# Interface substitutions in a minibinder against shikimate kinase

The target is shikimate kinase from Planctomycetota.

Target sequence: MSQPATDHGRPTTDRLFLMGYRGTGKSTVARLVAEGLDWEHVDADDEVERVAGKAIRDLFAEQGEPAFRDLEERVVAELALRQKTVVALGGGAVLRPANRECLKQAGPVVWLTAAPDTIAKRLEQDASTASRRPSLTGGSVLEEIVEVLAVREPLYRECATLVVDTEGKSAPQVAAEILSNLTHA

Starting binder sequence: MSEEEFRRRVRRALRKIFREILKERFGYEVSREEDELIEAAVDLIEEDPEAAREFAEIVSGFADSLNQARDPEEAREFARRAFERIRRALERRR

Predicted starting complex, target first:
């Protein structure tokens, strides 16, 4: 193993969080970064569904958004204790102050960004599966909702250790950029 | 983002989701009382950074709820709950 600086090729932490809107490719990037580190990867929304025993949309319908947030908070706290794990956070995980404090302590946290138009287009692709979160209708509403969600940006910035723009980049390119920043070249 | 720019975005987002999106996509006619809550929230955001952050959380959480709604009736129920959160937030700040 090379040893020119002990931080070359080695991460400075045992865990990593990715945050951002759903259309930024968080889950794919998380998987690729984890592969590069020989770590595990977890999607926090998948974990919420596993603990709840039901789909997130069913949780919203039956118990409401606050119940989802309560469960999400528990999941984030548990994931923050894991080692050698890359976590893709739900887009709204930063809404709870407890989660923001948890992430800042457990870090580092990578904020994946894209233009609202790009996010809306990617969400249209995901909506065709309808397996996790059904689309409301039409692409123009998705773009308008993404613009509303921009109010989350200060919360993302509060938590972010690193900001990576995904515009015009493939998931492997984004993962490589993250890996490079985790291992001081 | 400056604090002033953030407050502008929160005000715009609050009006957009409750007046435009909710009406156009879900047929939810905002009552006079609900419209007054929207404007009271907009006014408070202009003057209070903590209020702006709280309303950003309410608006953002409501957007997530709308994205999960299975039909217009669920969206309307989510809307009523969001207005109640706004009312309580306003009451705490009087």

All structures and outcomes here come from computational prediction, and none is measured in an experiment.

## The outer helices and the helix 3 salt bridges

The first variant applies I21A+R25M+R81P to the starting binder, which serves as the parent sequence. Binder Ile21 and Arg25 in helix 1 rest against target Glu144 and Val141, respectively, while Arg81 in helix 4 grazes target Gly64. The variant is predicted to bind far worse, with no reliable placement on the target. Proline may disrupt helix 4 and alanine may weaken packing, but the substitutions are not separated here.

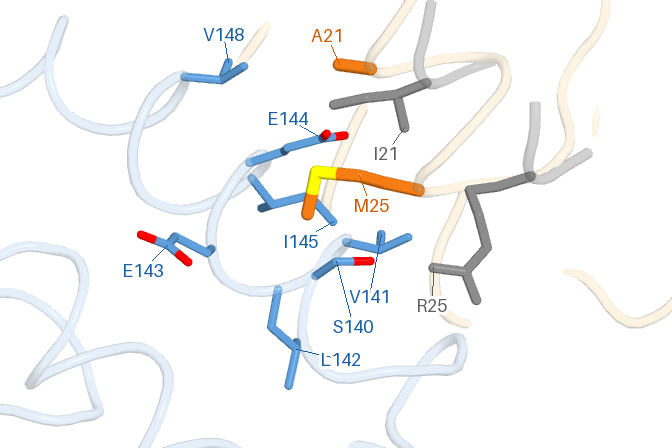
R25M and I21A overlaid on the parent pose near target Val141 and Glu144, with old side chains gray, new ones orange and target residues blue. The close-ups each come from a single predicted structure, whose polar contacts are dashed; the discussion ignores those that don't recur across predictions.

D64K replaces binder Asp64 in helix 3, which forms salt bridges with target Arg69 and Arg152 and touches target Phe60. Predicted engagement fades sharply, and no dependable complex emerges. A lysine between two arginines probably turns attraction into repulsion.

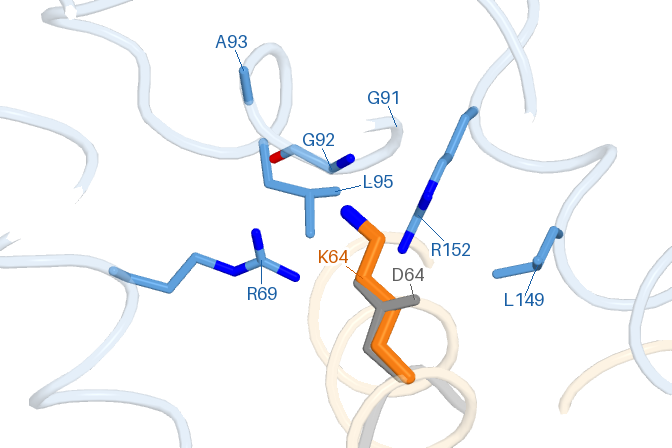
D64K overlaid on the parent pose beside target Arg69 and Arg152.

F6M+D64Q+S65T alters the same aspartate, along with binder Phe6, which lies against target Pro154, and binder Ser65, which meets target Phe60. Following these substitutions, the target is expected to be bound far worse than by the parent sequence. The binding mode is unresolved. Neutral glutamine cannot form the salt bridges, although the other changes may also contribute.

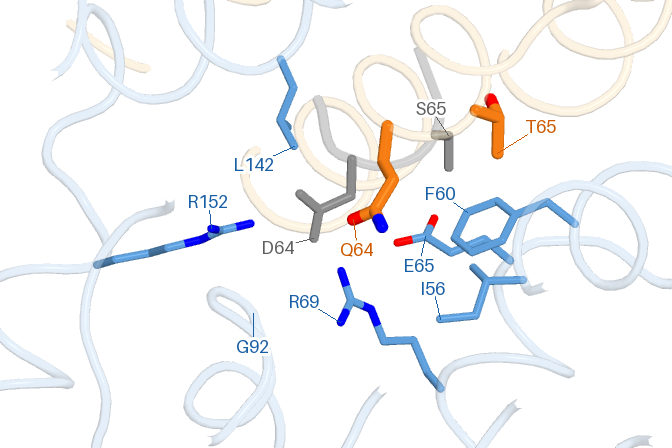
D64Q and S65T near target Phe60, Arg69 and Arg152.

D64V+R70H+E74Q again replaces the aspartate, together with binder Arg70, a loop residue paired with target Asp58, and binder Glu74, which touches target Ala61. Edited this way, the binder is predicted to bind much less strongly and has no credible docked position. Losing charge pairs at two sites is a plausible cause, though no single substitution can be blamed. The starting binder remains the parent sequence.

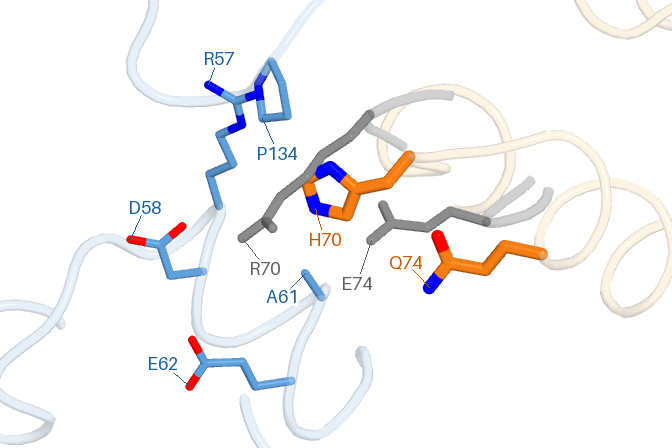
R70H and E74Q near target Arg57, Asp58 and Ala61.

## The contact faces of helices 1 and 3

N67G removes a helix 3 side chain that only brushes target Arg22, Arg133, Leu136 and Leu142. The variant is predicted to bind about as well and is not retained. Binder Gly67 and Ala69 make backbone hydrogen bonds to target Thr137 and Leu136, respectively, while binder Ser60 loses contact with target Leu95. These gains and losses may roughly cancel.

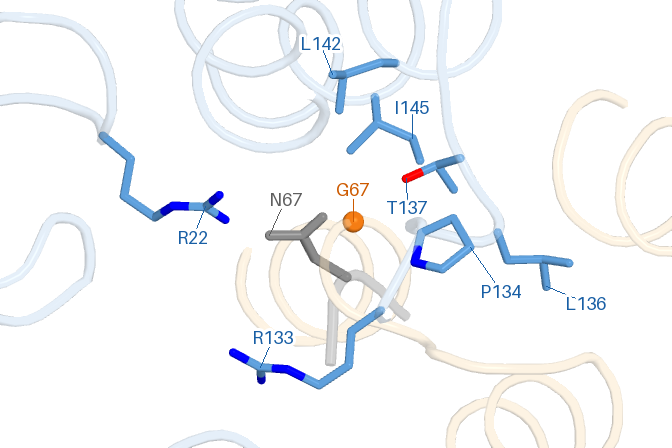
N67G among target Arg22, Arg133, Leu136 and Thr137.

A13W enlarges a helix 1 residue that sits against target Val148. Modelled engagement with the target fades. Binder Trp13 reaches target Glu147, Val148 and Val151, but the binder shifts: its Ile17 leaves target Val148, and its Arg9 trades a salt bridge with target Glu153 for one with Glu147. The indole ring seems too bulky to fit without displacing the helix.

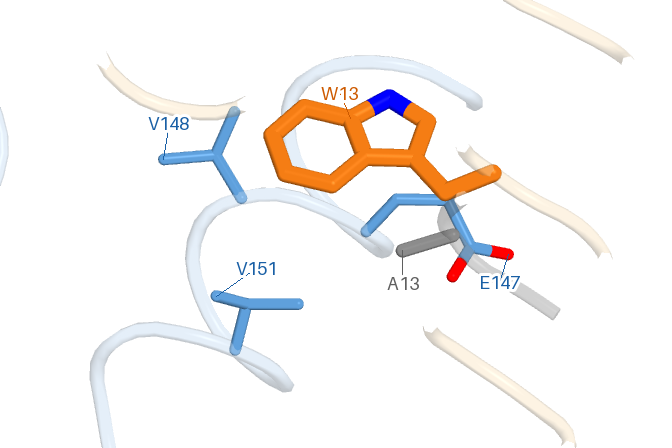
A13W beside target Glu147, Val148 and Val151.

S60F replaces binder Ser60 in helix 3, which nestles against target Leu95 and Arg152 and hydrogen-bonds to that arginine through both backbone and side chain. Following S60F, the target is predicted to be bound far worse than by the parent sequence, with no well-defined complex. Phenylalanine lacks the hydroxyl and probably crowds a site suited to a small residue.

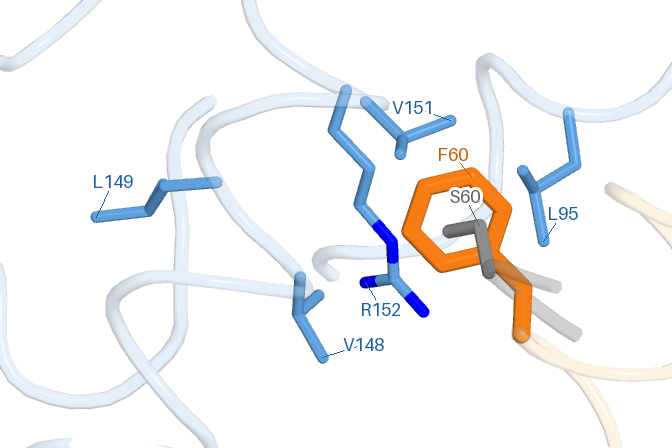
S60F near target Leu95, Val151 and Arg152.

R25M, now made alone, changes the helix 1 arginine that leans on target Val141. With this substitution the binder is predicted to bind more strongly, and the variant becomes the parent sequence. Binder Met25 keeps the contact with target Val141 and adds Ile145, while binder Glu24 also reaches Val141. In this pose, a flexible nonpolar side chain appears to suit the hydrophobic patch. The first variant's decline therefore more likely involves I21A, R81P or both.

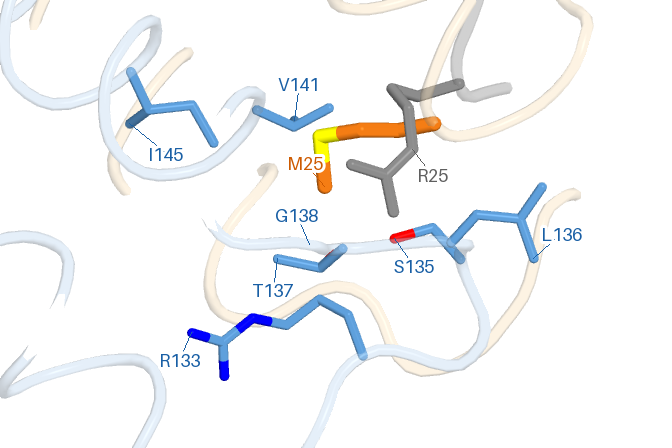
R25M near target Thr137, Val141 and Ile145.

## Helix 3 and the adjoining loop

D64E lengthens the binder's acidic side chain that bridges target Arg69 and Arg152 and touches target Phe60. The variant is predicted to bind worse. Binder Glu64 keeps both salt bridges, but it and binder Phe78 lose contact with target Phe60, and binder Ser60 loses its backbone hydrogen bond to target Arg152. Charge alone thus seems insufficient, and the shorter aspartate probably allows a closer fit.

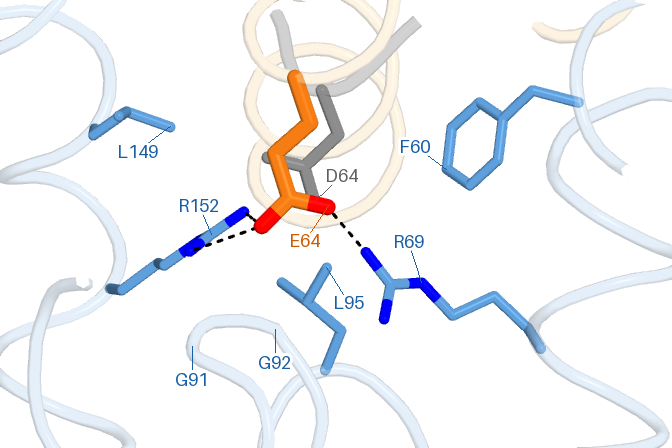
D64E with target Phe60, Arg69 and Arg152.

A69W places a large aromatic residue in the binder loop after helix 3, where Ala69 has only a glancing contact with target Arg133. Computed engagement weakens. Binder Trp69 merely skims target Arg57, and binder Arg70 moves away from that like charge. These contacts do not explain the decline.

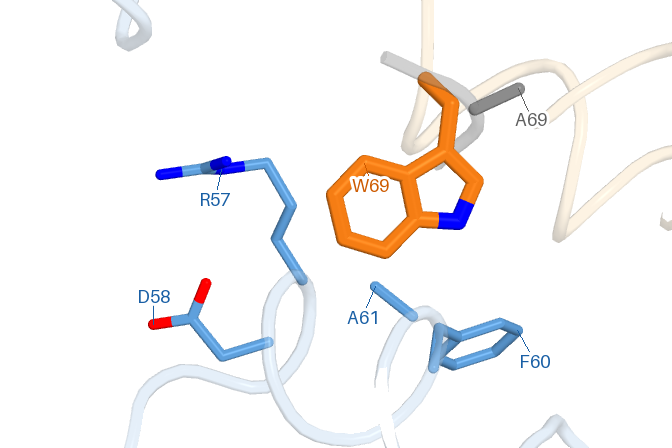
A69W near target Arg57, Asp58, Phe60 and Ala61.

A69I replaces the same lightly engaged alanine with a branched side chain. Following A69I, the target is expected to be bound far worse than by the parent sequence, and the binder's position becomes uncertain. Taken with the tryptophan result, this suggests that the loop needs a small residue to hold its shape. The parent sequence still carries only R25M.

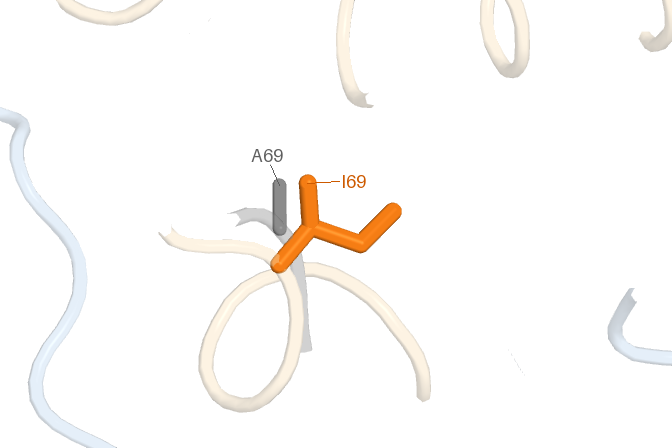
A69I overlaid on the parent pose, with no target residue near enough to be drawn.

## The surfaces facing target Leu95 and Glu144

K16N+F26T+E57I changes binder helices 1 and 3. In the parent sequence, Lys16 lies against target Glu144 and Val148, Phe26 has no persistent target contact, and Glu57 just reaches target Leu95. So edited, the binder is predicted to bind more strongly, and all three substitutions are carried forward.

Binder Ile57 now sits against target Leu95, whereas binder Asn16 and Thr26 make no consistent contact. Binder Arg53 gains a salt bridge with target Glu158, and binder Met25 exchanges target Ile145 for Thr137. Hydrophobic pairing of isoleucine with leucine is a reasonable explanation, but its contribution is not isolated.

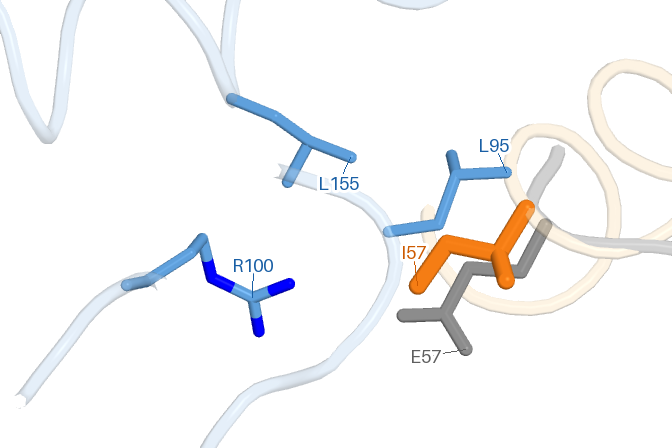
E57I near target Leu95, Arg100 and Leu155.

N67V replaces binder Asn67, which in this parent sequence hydrogen-bonds to target Thr137. The variant is predicted to bind about as well and is set aside. Binder Val67 lightly contacts target Leu142 and Ile145, and the backbone bond between binder Ala69 and target Leu136 disappears. As with glycine, the result suggests that little depends on this side chain.

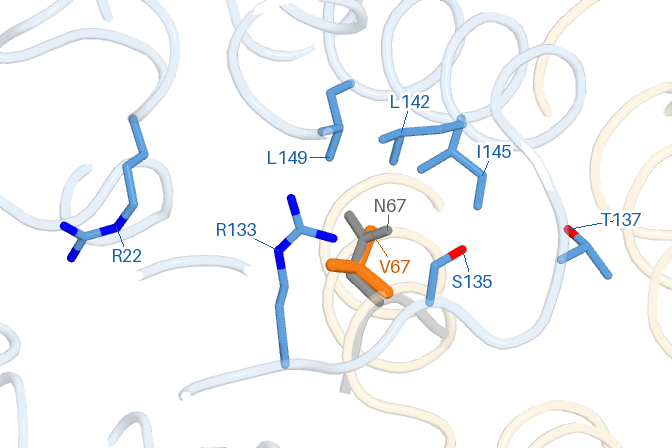
N67V among target Thr137, Leu142 and Ile145.

I57E+D64E+D71N alters binder Ile57, which contacts target Leu95; binder Asp64, which pairs with target Arg69 and Arg152; and binder Asp71, a loop residue that grazes target Leu136. Predicted engagement fades steeply. Binder Glu57 still meets the leucine and Glu64 keeps both salt bridges, but backbone hydrogen bonds from binder Ser60 to target Arg152 and from binder Ala69 to target Leu136 are lost. The first of these also disappears with D64E alone, which suggests that the longer acid accounts for part of the decline.

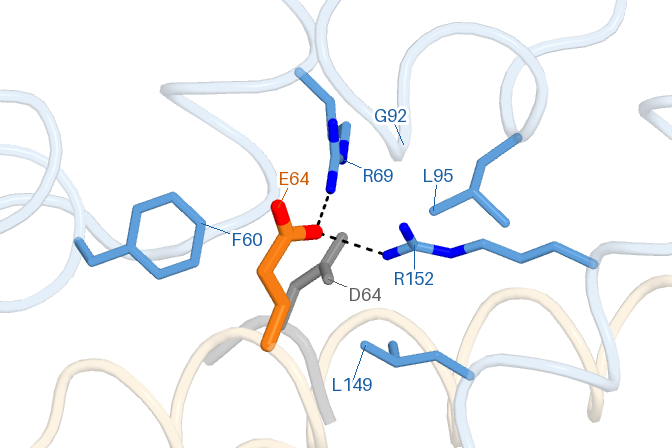
D64E near target Phe60, Arg69, Leu95 and Arg152.

M25R restores the binder's original arginine at a site where methionine now touches target Leu136, Thr137 and Val141. Following M25R, the target is predicted to be bound better than by the parent sequence, which this variant replaces. Binder Arg25 forms a salt bridge with target Glu144, a pairing absent from the starting complex. Along helix 1, Arg9 gains a hydrogen bond to the backbone of target Ala150 and Arg12 meets target Glu147, while some nonpolar contacts are lost. The intervening substitutions probably let the helix settle differently, so the preferred residue at position 25 depends on its surroundings.

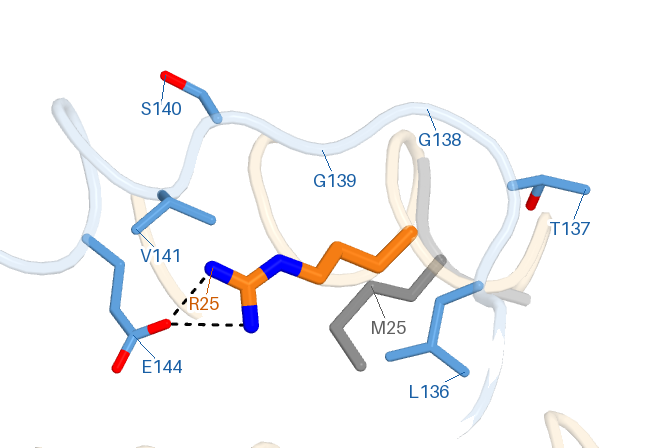
M25R near target Leu136, Thr137, Val141 and Glu144.

## Helix 4 and the middle of helix 3

R81W changes a helix 4 residue at the fringe of target Phe60, Ala61, Gln63 and Gly64. With this substitution the binder is expected to bind about as strongly, and the parent sequence is kept. Binder Trp81 finds no lasting partner on the target, consistent with a peripheral position. Binder Met1 and Arg9 lose contacts at little apparent cost.

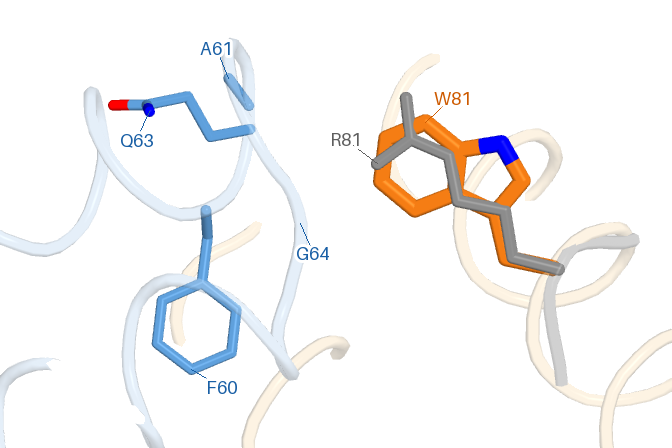
R81W near target Phe60, Ala61, Gln63 and Gly64.

I57E+S60F+G61E alters neighboring sites on helix 3. Binder Ile57 contacts target Leu95, Ser60 hydrogen-bonds to target Arg152, and Gly61 lies just within reach of target Glu65, Arg69, Leu95 and Arg152. The variant is predicted to bind far worse and yields no trustworthy arrangement. S60F alone has a similar effect on the starting binder and may be sufficient here, although the added glutamates could also contribute.

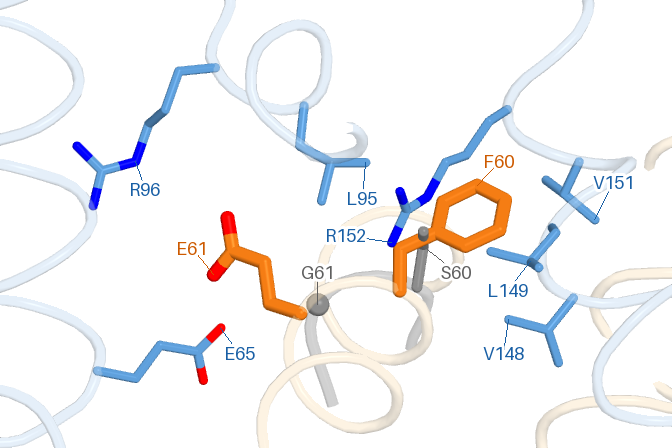
S60F and G61E near target Glu65, Leu95 and Arg152.

## The interface as a whole

The best design differs from the start by K16N+F26T+E57I, with position 25 returned to arginine. It is predicted to bind far better than the starting binder, and its interface is modelled with confidence.

Final binder sequence: MSEEEFRRRVRRALRNIFREILKERTGYEVSREEDELIEAAVDLIEEDPEAAREFAIIVSGFADSLNQARDPEEAREFARRAFERIRRALERRR

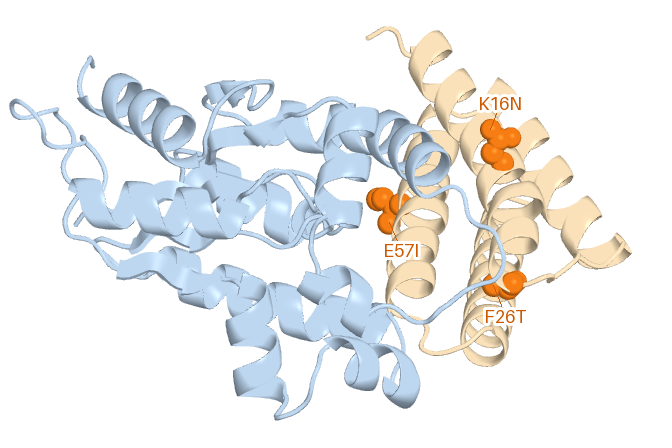
The final complex, with the target pale blue, the binder pale orange and side chains that differ from the start shown as orange spheres.

The predictions favor a binder anchored by two short polar side chains on helix 3: an aspartate at position 64 that pairs with target Arg69 and Arg152, and a serine at position 60 that hydrogen-bonds to target Arg152. Nearby, isoleucine at binder position 57 appears to suit target Leu95, although its benefit is seen only together with K16N and F26T.

Around this center, the favored model places nonpolar side chains on nonpolar surface. Binder Phe6, Val10 and Ala56 cover target Val151, and binder Phe78 covers target Phe60 and Ala61. Acidic target residues are met by arginines: binder Arg9, Arg12, Arg25, Arg53, Arg70 and Arg85 pair with target Glu153, Glu147, Glu144, Glu158, Asp58 and Glu65, respectively. Most of these contacts are not tested individually. Binder position 25 favors methionine or arginine according to the surrounding sequence, while positions 67 and 81 tolerate the replacements tried.

The predictions disfavor reversing or lengthening the charged side chain at binder position 64, and probably neutralizing it as well. They also disfavor bulky residues in place of binder Ala13, Ser60 or Ala69, and possibly proline within helix 4. At the closely fitted sites, preserving the position of the binder's backbone appears to matter more than adding contacts through a larger side chain.